Side-chain recognition between an antibody Fv and regulator of G-protein signaling 3

Regulator of G-protein signaling 3 is a vertebrate protein that helps switch off G proteins by speeding their hydrolysis of GTP. The site considered here was mostly helical, with some adjoining loops, and mixed charged side chains with small nonpolar patches. The binder was an antibody Fv, whose VH and VL chains are each numbered sequentially. Every structure and outcome described here was computed, and none was measured.

Target sequence: MEMFSRQQKQLLLLSFANVPSFLHRPTPEEALKWGDSLEKLLLHKYGLAAFRAFLRTEFSEENLEFWLACEEFKKIKSQSKMVSKAKKIFAEYIAIQSCKEVNLDSYTREHTKENLQNITRSCFDLAQKRIYGLMEKDSYPRFLRSDLYLDIINQKKGSSPL

Starting Fv: VH: QVQLVQSGAEVKKPGASVKVSCKASGYTSDKLGISWVRQAPGQGIEWMGWIRPYDGKTNYAQKVQGRVTMTTDRSTSTAYMDLRSLRSDDTAVYYCARKYYEESSDGDYYKDKDVWGQGTTVTVSS VL: DVVMTQSPLSLPVTLGQPASISCRSSQSLLYDGLITFLNWFQQRPGQSPRRLIYKASNRDSGVPDRFSGSGSGTDFTLKISRVEAEDVGFYYCMQSLERPLTFGGGTKVEIK

Computed backbone of the complex, before any changes:
């Protein structure tokens, strides 16, 4: 391997430094807006990634994964692929004792199960709304008080002295 | 302050079951999970699984899947780990552990902390 | 399962001198470019484990400044800048990125 020139080494360092979070760091002003609503948090790519990472620390990422799976489900154009995906989502997140079971009341679970008899784009809407509500009332307020979020809006790095 | 107090030592024969309790005192959230780990004599630490009191959701390490049941009683703030079909290699100290959030004095910030029970020695011998 | 490998297994140190413990994971512990799910625990003789470091470099409250964590990706280090008598015991790294949660084999720190 030939030695790299000074320019090539600098380009490699810049390239490596930019290899992928895929995510541009938000300004503190952008991140403050995530405090306005869970919707604003989830619509921001960096905000979504931060919230997902927070949920992993609480072992509750299944709620967000389910919500996101429902969003992607609604984008499917092919009916046969929609049917296949709906059955996978149900088996993974909704069926009793599934590996990523989300916490739904019995009415919502049965309503969703009945929707599998004639799968439409809306078959998970009630379940998705319930899980969104759980996150909005529980995990989201804790995220807004977490060191993860506060470091982003204050631009702190780790153990900043007082 | 949060404390976790575990049940006392147990001696069991192979094939029996053991149920270890872990009672929380102080403020805790039923939305945060409780982990169980074990440490065999002279060995490292092995994670066994996790339970969330709020909804009873569990996650078990594959190595103990099928032999372990984790439950909670939210009214007494107590978690339980039931290990069945005991073998001599289940001899270990069993710990419960829990993450909790401690508020800063002005309420603007959470400190991420953990707390561990004192351990429960389970000895499996014939 | 994510394999965590610690070295050394035994670390005799002189009081007041630095100590360094290495931990390597079988896969990157960096999640979404944001958080490194690597923790360090101390277990003093006869006691329960206690977390010292989370997110690779964040000290828990109440943990002395002489403890520091560093590293990224798959290679991590716990350093004690000046070993004190109370630092005797076992030290474990632990990854919390993937289930099952897995610990390193441990490093016994003892005063020579």
């Amino acid at each position: 391997m030939e030695m790299f020139s000074r320019q090539q080494k600098q380009l490699l360092l810049l390239s490596f430094a930019n290899v992928p979070s895929f995510l541009h760091r938000p300004t503190p002003e952008e991140a403050l807006k995530w405090g306005d609503s869970l919707e604003k948090l989830l619509l921001h790519k960096y905000g979504l990634a931060a919230f997902r990472a927070f949920l992993r620390t609480e072992f509750s990422e299944e709620n967000l994964e389910f919500w996101l799976a429902c969003e992607e489900f609604k984008k499917i154009k092919s009916q046969s692929k929609m049917v296949s995906k709906a059955k996978k989502i149900f088996a993974e997140y909704i069926a009793i004792q599934s590996c990523k079971e989300v916490n739904l009341d019995s009415y919502t679970r049965e309503h969703t199960k009945e929707n599998l008899q004639n799968i439409t784009r809306s078959c998970f809407d009630l379940a998705q709304k319930r899980i969104y509500g759980l996150m909005e009332k529980d995990s989201y307020p804790r995220f807004l008080r977490s060191d993860l979020y506060l470091d982003i809006i204050n631009q702190k790095k780790g153990s900043s002295p007082l | 302050q949060v404390q976790l107090v575990q049940s006392g030592a147990e001696v069991k024969k192979p094939g029996a079951s053991v149920k270890v309790s872990c009672k929380a005192s102080g403020y805790t959230s039923d939305k945060l999970g409780i982990s169980w780990v074990r440490q065999a004599p002279g060995q490292g630490i092995e994670w066994m699984g996790w339970i969330r009191p709020y909804d009873g959701k569990t996650n078990y390490a594959q190595k103990v899947q099928g032999r372990v049941t984790m439950t909670t009683d939210r009214s007494t703030s107590t978690a339980y780990m039931d290990l069945r079909s005991l073998r001599s290699d289940d001899t270990a100290v069993y710990y419960c552990a829990r993450k909790y959030y401690e508020e800063s004095s002005d309420g603007d910030y959470y400190k991420d902390k953990d707390v561990w029970g004192q351990g429960t020695t389970v000895t499996v011998s014939s | 399962d994510v394999v965590m490998t610690q070295s050394p297994l035994s670390l005799p140190v002189t009081l007041g001198q630095p100590a360094s413990i290495s931990c390597r994971s079988s896969q990157s512990l960096l999640y979404d470019g944001l958080i490194t799910f690597l923790n360090w625990f101390q277990q003093r003789p006869g006691q329960s484990p206690r977390r010292l470091i989370y997110k690779a470099s964040n000290r828990d409250s109440g943990v002395p400044d002489r403890f520091s964590g560093s590293g990224s990706g798959t290679d991590f280090t716990l350093k004690i800048s000046r070993v004190e008598a109370e630092d005797v015991g076992f030290y474990y790294c632990m990854q919390s990125l993937e289930r099952p949660l897995t610990f390193g084999g441990g490093t016994k720190v003892e005063i020579k």

Binder residues carry a VH or VL prefix, and residues without one belong to the target. The site ran from Y46 to E62 and took in the loop around N103 and the stretch from D138 to L150. Each variant was built on, and compared with, the best design so far, called the parent.

The edit VH K99→L replaced a CDR-H3 lysine that hydrogen-bonded to both the side chain and the backbone of T57. In this variant, the predicted interaction with the target was greatly weakened, and the starting design remained the parent. The Fv could no longer be placed reliably on the target. Leucine is shorter than lysine and its side chain donates no hydrogen bonds, so the link to T57 was probably lost.

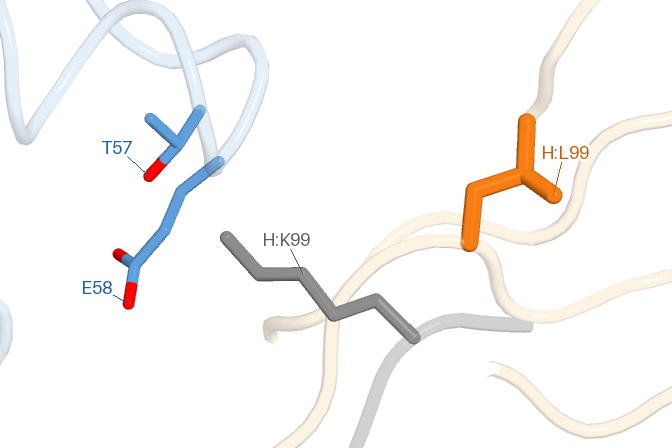
VH K99→L laid onto the parent's pose near T57 and E58, with the old side chain in gray, the new one in orange and target residues in blue. Throughout, dashed lines are the polar contacts of just the one model drawn; some don't hold up in repeat predictions, and the text doesn't count them.

Further along CDR-H3, VH Y109→E and VH Y110→Q were made together. The first tyrosine lay against L150, while the second rested on R142 and R145 and hydrogen-bonded to R145, including a backbone-to-backbone bond. With both edits in the binder, predicted affinity held about level, and the parent was kept. VH E109 still met L150, and VH Q110 retained the backbone bond and packing with R145, though not the other contacts. Neither aromatic ring seemed essential, perhaps because a main-chain bond can survive a change of side chain.

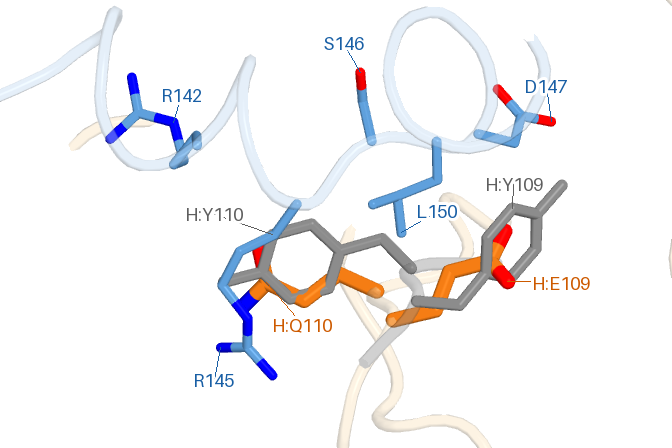
VH Y109→E and VH Y110→Q beside R142, R145, S146, D147 and L150.

In CDR-H1, VH L32→F enlarged a side chain that sat against E58. The model suggested that this left affinity lower than before, and the edit was dropped. No dependable arrangement of the complex emerged. A rigid ring may have been too bulky for the space beside E58.

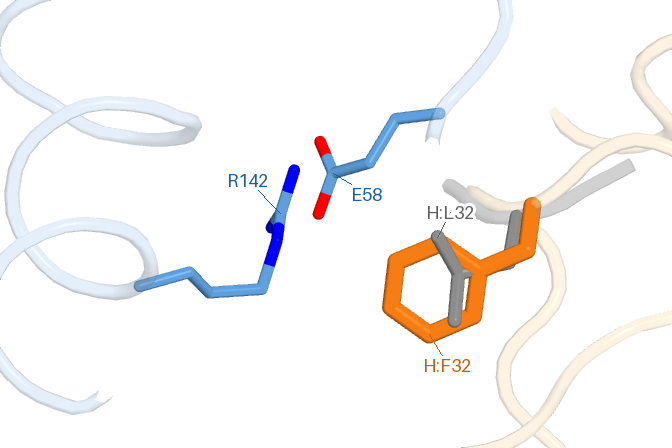
VH L32→F near E58 and R142.

VH K99→R returned to the lysine bonded to T57. In this variant the interaction was predicted to strengthen, and it became the parent. Arginine kept the bond to the T57 backbone but not the one to its side chain. The pose shifted, letting VL L97 lie against R56 and VL E98 form a salt bridge with it. Unlike leucine, arginine preserved a long, positively charged donor, and the gain may have come largely from the way it reseated CDR-L3.

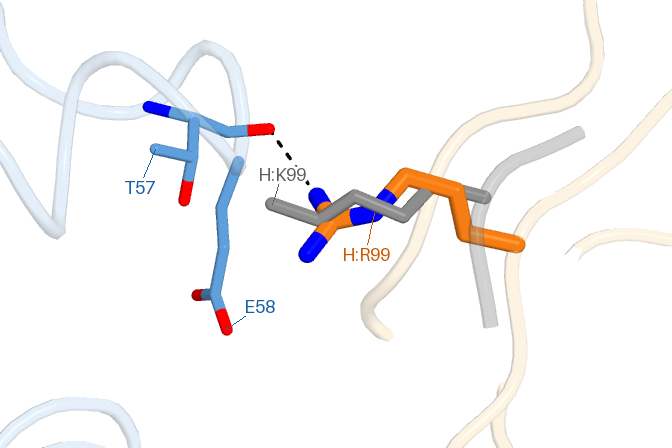
VH K99→R beside T57 and E58.

The next variant combined VH R52→H with VH R99→Y. The first arginine, in CDR-H2, bonded to the F59 backbone and formed a salt bridge with E62, while the second held the T57 backbone. When both went into the binder, predicted affinity fell steeply, and neither was kept. The modelled docking became uncertain. Two flexible cations had given way to largely neutral rings beside an acidic stretch of the target, a likely mismatch, though the cost could not be divided between them.

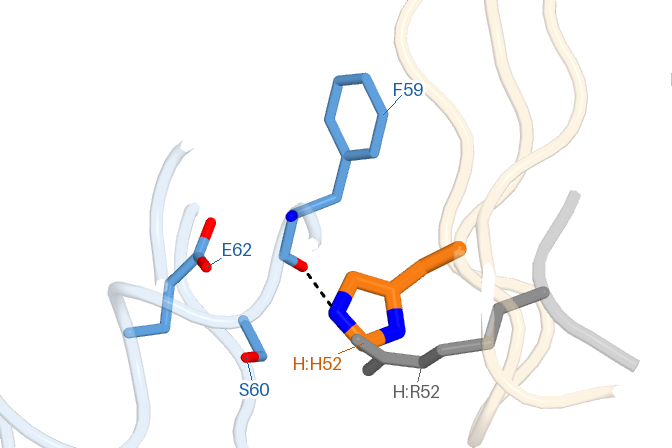
VH R52→H near F59, S60 and E62.

VL P100→S changed a CDR-L3 proline that made no consistent contact with the target. The calculations put affinity lower than before, so the parent stood. Serine likewise stayed clear of the target, but the pose moved. VL R99 gained a salt bridge with E62, while R56 lost its packing with VL L97 and its salt bridge with VL E98. Proline restricts the backbone, and it may have held these neighbors in position for R56.

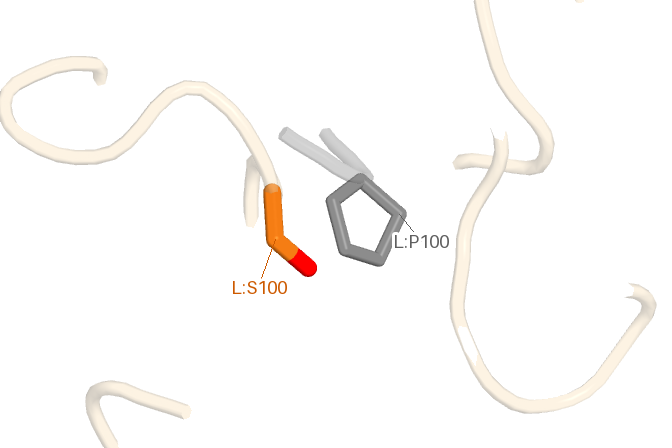
VL P100→S, with no target residue close enough to be drawn.

VH R99→Y was then paired with VL Y54→W, removing the arginine bonded to the T57 backbone and a framework tyrosine hydrogen-bonded to D147. In this variant the predicted interaction was much weaker, and the pair was discarded. The model found no trustworthy placement for the Fv. Both variants containing VH Y99 had fared badly, consistent with a need for a long cation there, but neither isolated that edit. The bulkier tryptophan could also have contributed.

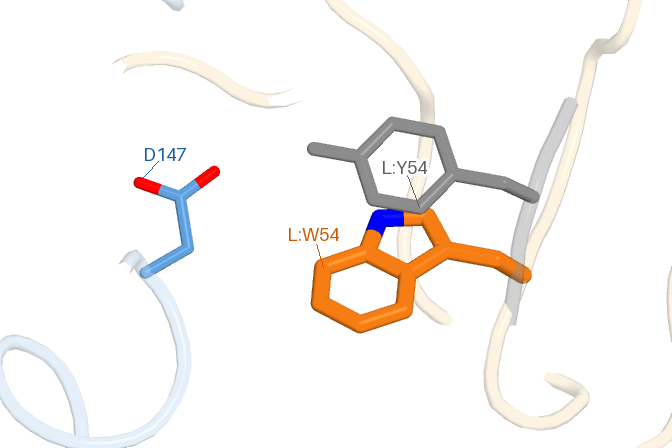
VL Y54→W near D147.

Another variant joined VH Y109→H, at the tyrosine lying against L150, with VL A56→G, at a CDR-L2 alanine without a lasting target contact. With these edits, predicted affinity rose, and both passed into the new parent. Histidine kept the contact with L150, glycine made no regular contact, and VH K31 came to rest against R142. A smaller ring or a more flexible CDR-L2 might have eased the fit, but the contacts did not show which edit mattered.

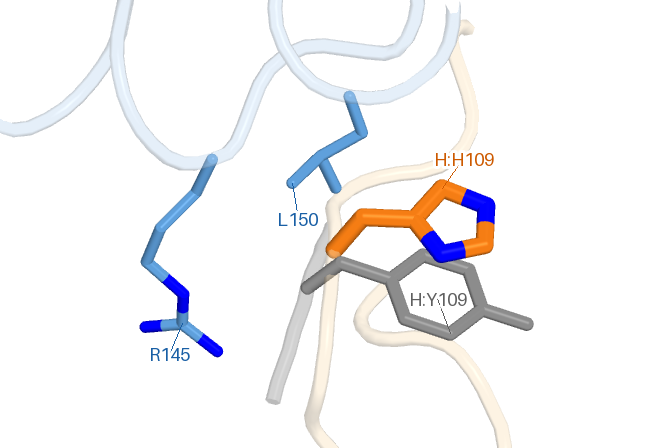
VH Y109→H beside R145 and L150.

VH R52→V shortened an arginine that, in this parent, only grazed E58, F59, S60 and E62. The model suggested that affinity ended far lower than before, and the arginine stayed. The variant had no well-defined binding position. So large a loss was not explained by such faint contacts. The positive charge may have mattered near the glutamates, or the long side chain may have supported the surrounding loops; either would also fit the earlier histidine variant.

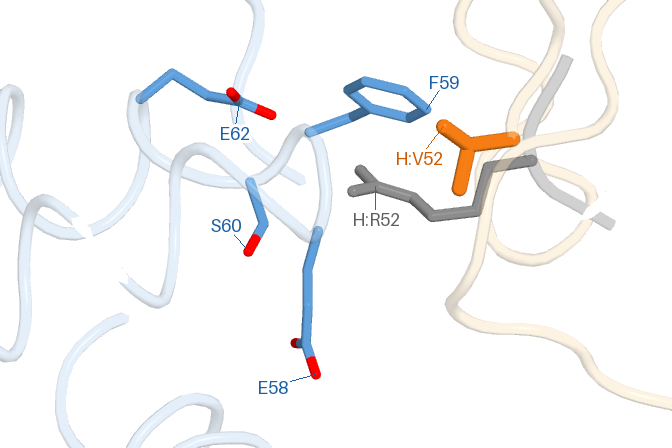
VH R52→V near E58, F59, S60 and E62.

VL E98→P replaced the CDR-L3 glutamate that formed a salt bridge with R56. In this variant the computed interaction was weakened, and the parent was retained. Proline merely brushed R56, and VL Y31 lost a hydrogen bond to R52 of the target. Removal of the charge pair was the simplest explanation, although a second proline could also have distorted the loop.

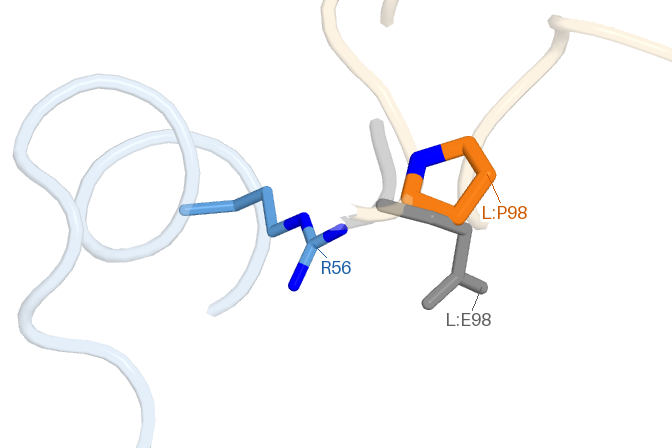
VL E98→P beside R56.

VH Y110→L altered the tyrosine that lay over R142 and R145 and hydrogen-bonded to R145. With leucine in place, predicted affinity rose, and this variant became the parent. Leucine gave up the side-chain hydrogen bond but kept the backbone bond and the packing against both arginines. Elsewhere, VH Y54 gained packing and a hydrogen bond with N103, and VH H109 bonded to D147, which lost its salt bridge with VL K55. A compact nonpolar side chain probably suited the aliphatic stems of the arginines while letting the loop settle. Glutamine, in the earlier double edit, had kept contact only with R145.

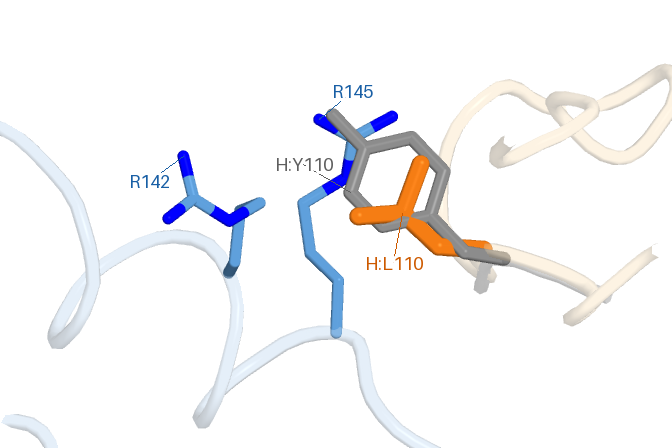
VH Y110→L beside R142 and R145.

VL Y54→L and VL K55→P together replaced a tyrosine in slight contact with D147 and a lysine at the edge of T57 and S159. The model placed affinity below that of the parent, and neither edit was carried forward. The new residues made no stable contact, and VL L34 lost its packing against A53. The old residues may have helped to position CDR-L1, though their separate roles were unresolved.

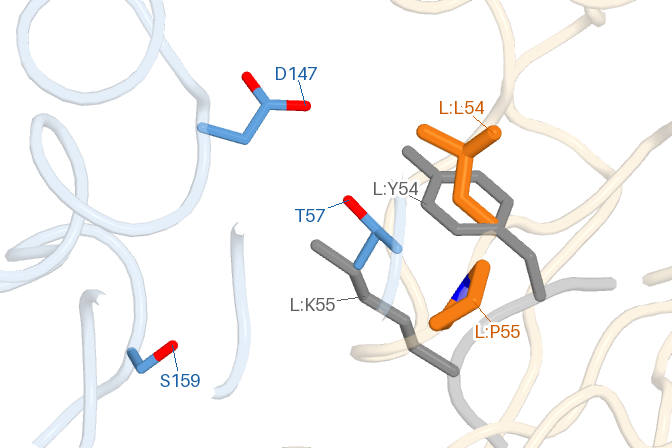
VL Y54→L and VL K55→P near T57, D147 and S159.

VH L32→I was combined with VH K111→E, changing the leucine against E58 and a CDR-H3 lysine that just reached D147. In this variant the predicted interaction was weakened, leaving the parent unchanged. Isoleucine still met E58, whereas glutamate made no persistent contact. VL K55 regained its salt bridge with D147, but VH H109 lost its bond to that residue and VH K31 lost a salt bridge with D138. Charge reversal near D147 or altered branching in CDR-H1 could each have been responsible.

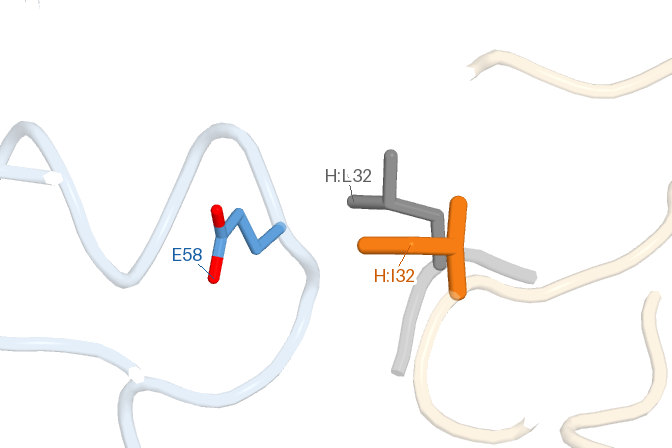
VH L32→I beside E58.

VH D108→N neutralized a CDR-H3 aspartate that lightly touched R145 and L150. With this edit, predicted affinity held about steady, and the parent was kept. Asparagine made the same marginal contacts, suggesting that the charge contributed little at this edge of the interface.

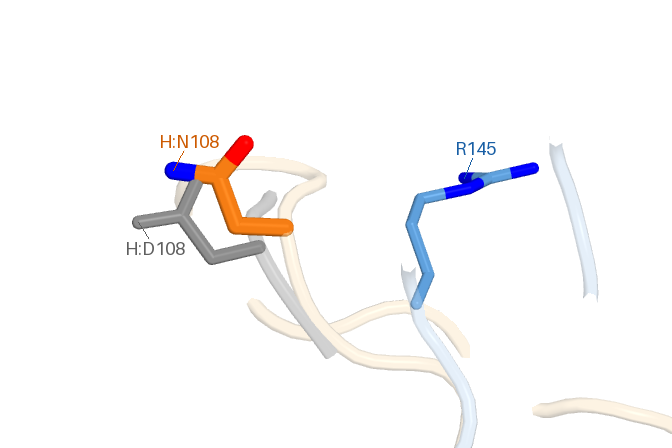
VH D108→N near R145.

The best design overall carried VH K99→R, VH Y109→H, VH Y110→L and VL A56→G. It was predicted to bind far better than the starting Fv, with a confidently modelled interface.

Final Fv: VH: QVQLVQSGAEVKKPGASVKVSCKASGYTSDKLGISWVRQAPGQGIEWMGWIRPYDGKTNYAQKVQGRVTMTTDRSTSTAYMDLRSLRSDDTAVYYCARRYYEESSDGDHLKDKDVWGQGTTVTVSS VL: DVVMTQSPLSLPVTLGQPASISCRSSQSLLYDGLITFLNWFQQRPGQSPRRLIYKGSNRDSGVPDRFSGSGSGTDFTLKISRVEAEDVGFYYCMQSLERPLTFGGGTKVEIK

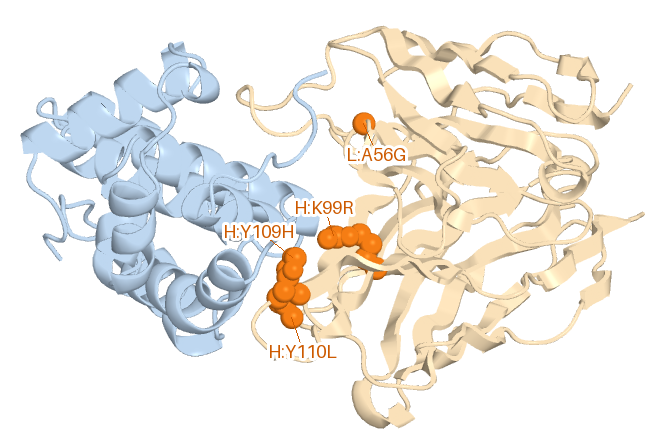
The final complex, with the target in pale blue, the binder in pale orange and the side chains that differ from the start as orange spheres.

For this target, the predictions favored long, positive side chains beside the stretch from T57 to E62: arginine at VH 99 to bond with the T57 backbone, and arginine at VH 52 near F59 and E62. They favored glutamate at VL 98 opposite R56, with proline retained at VL 100. Around R142 to L150, the preferred design placed leucine at VH 110 against the arginines and histidine at VH 109 beside D147 and L150, while VH 108 accepted aspartate or asparagine. Nonpolar contacts completed the modelled interface, with VH L32 against E58, VH W50 and VL L101 against F59, and VL L34 and VL I35 against A53. The predictions argued against short nonpolar residues at VH 52 or VH 99, a bulky ring at VH 32, and loss of the acid facing R56. They also counselled care with residues that scarcely touched the target, since these could still help to hold the contacting loops in place.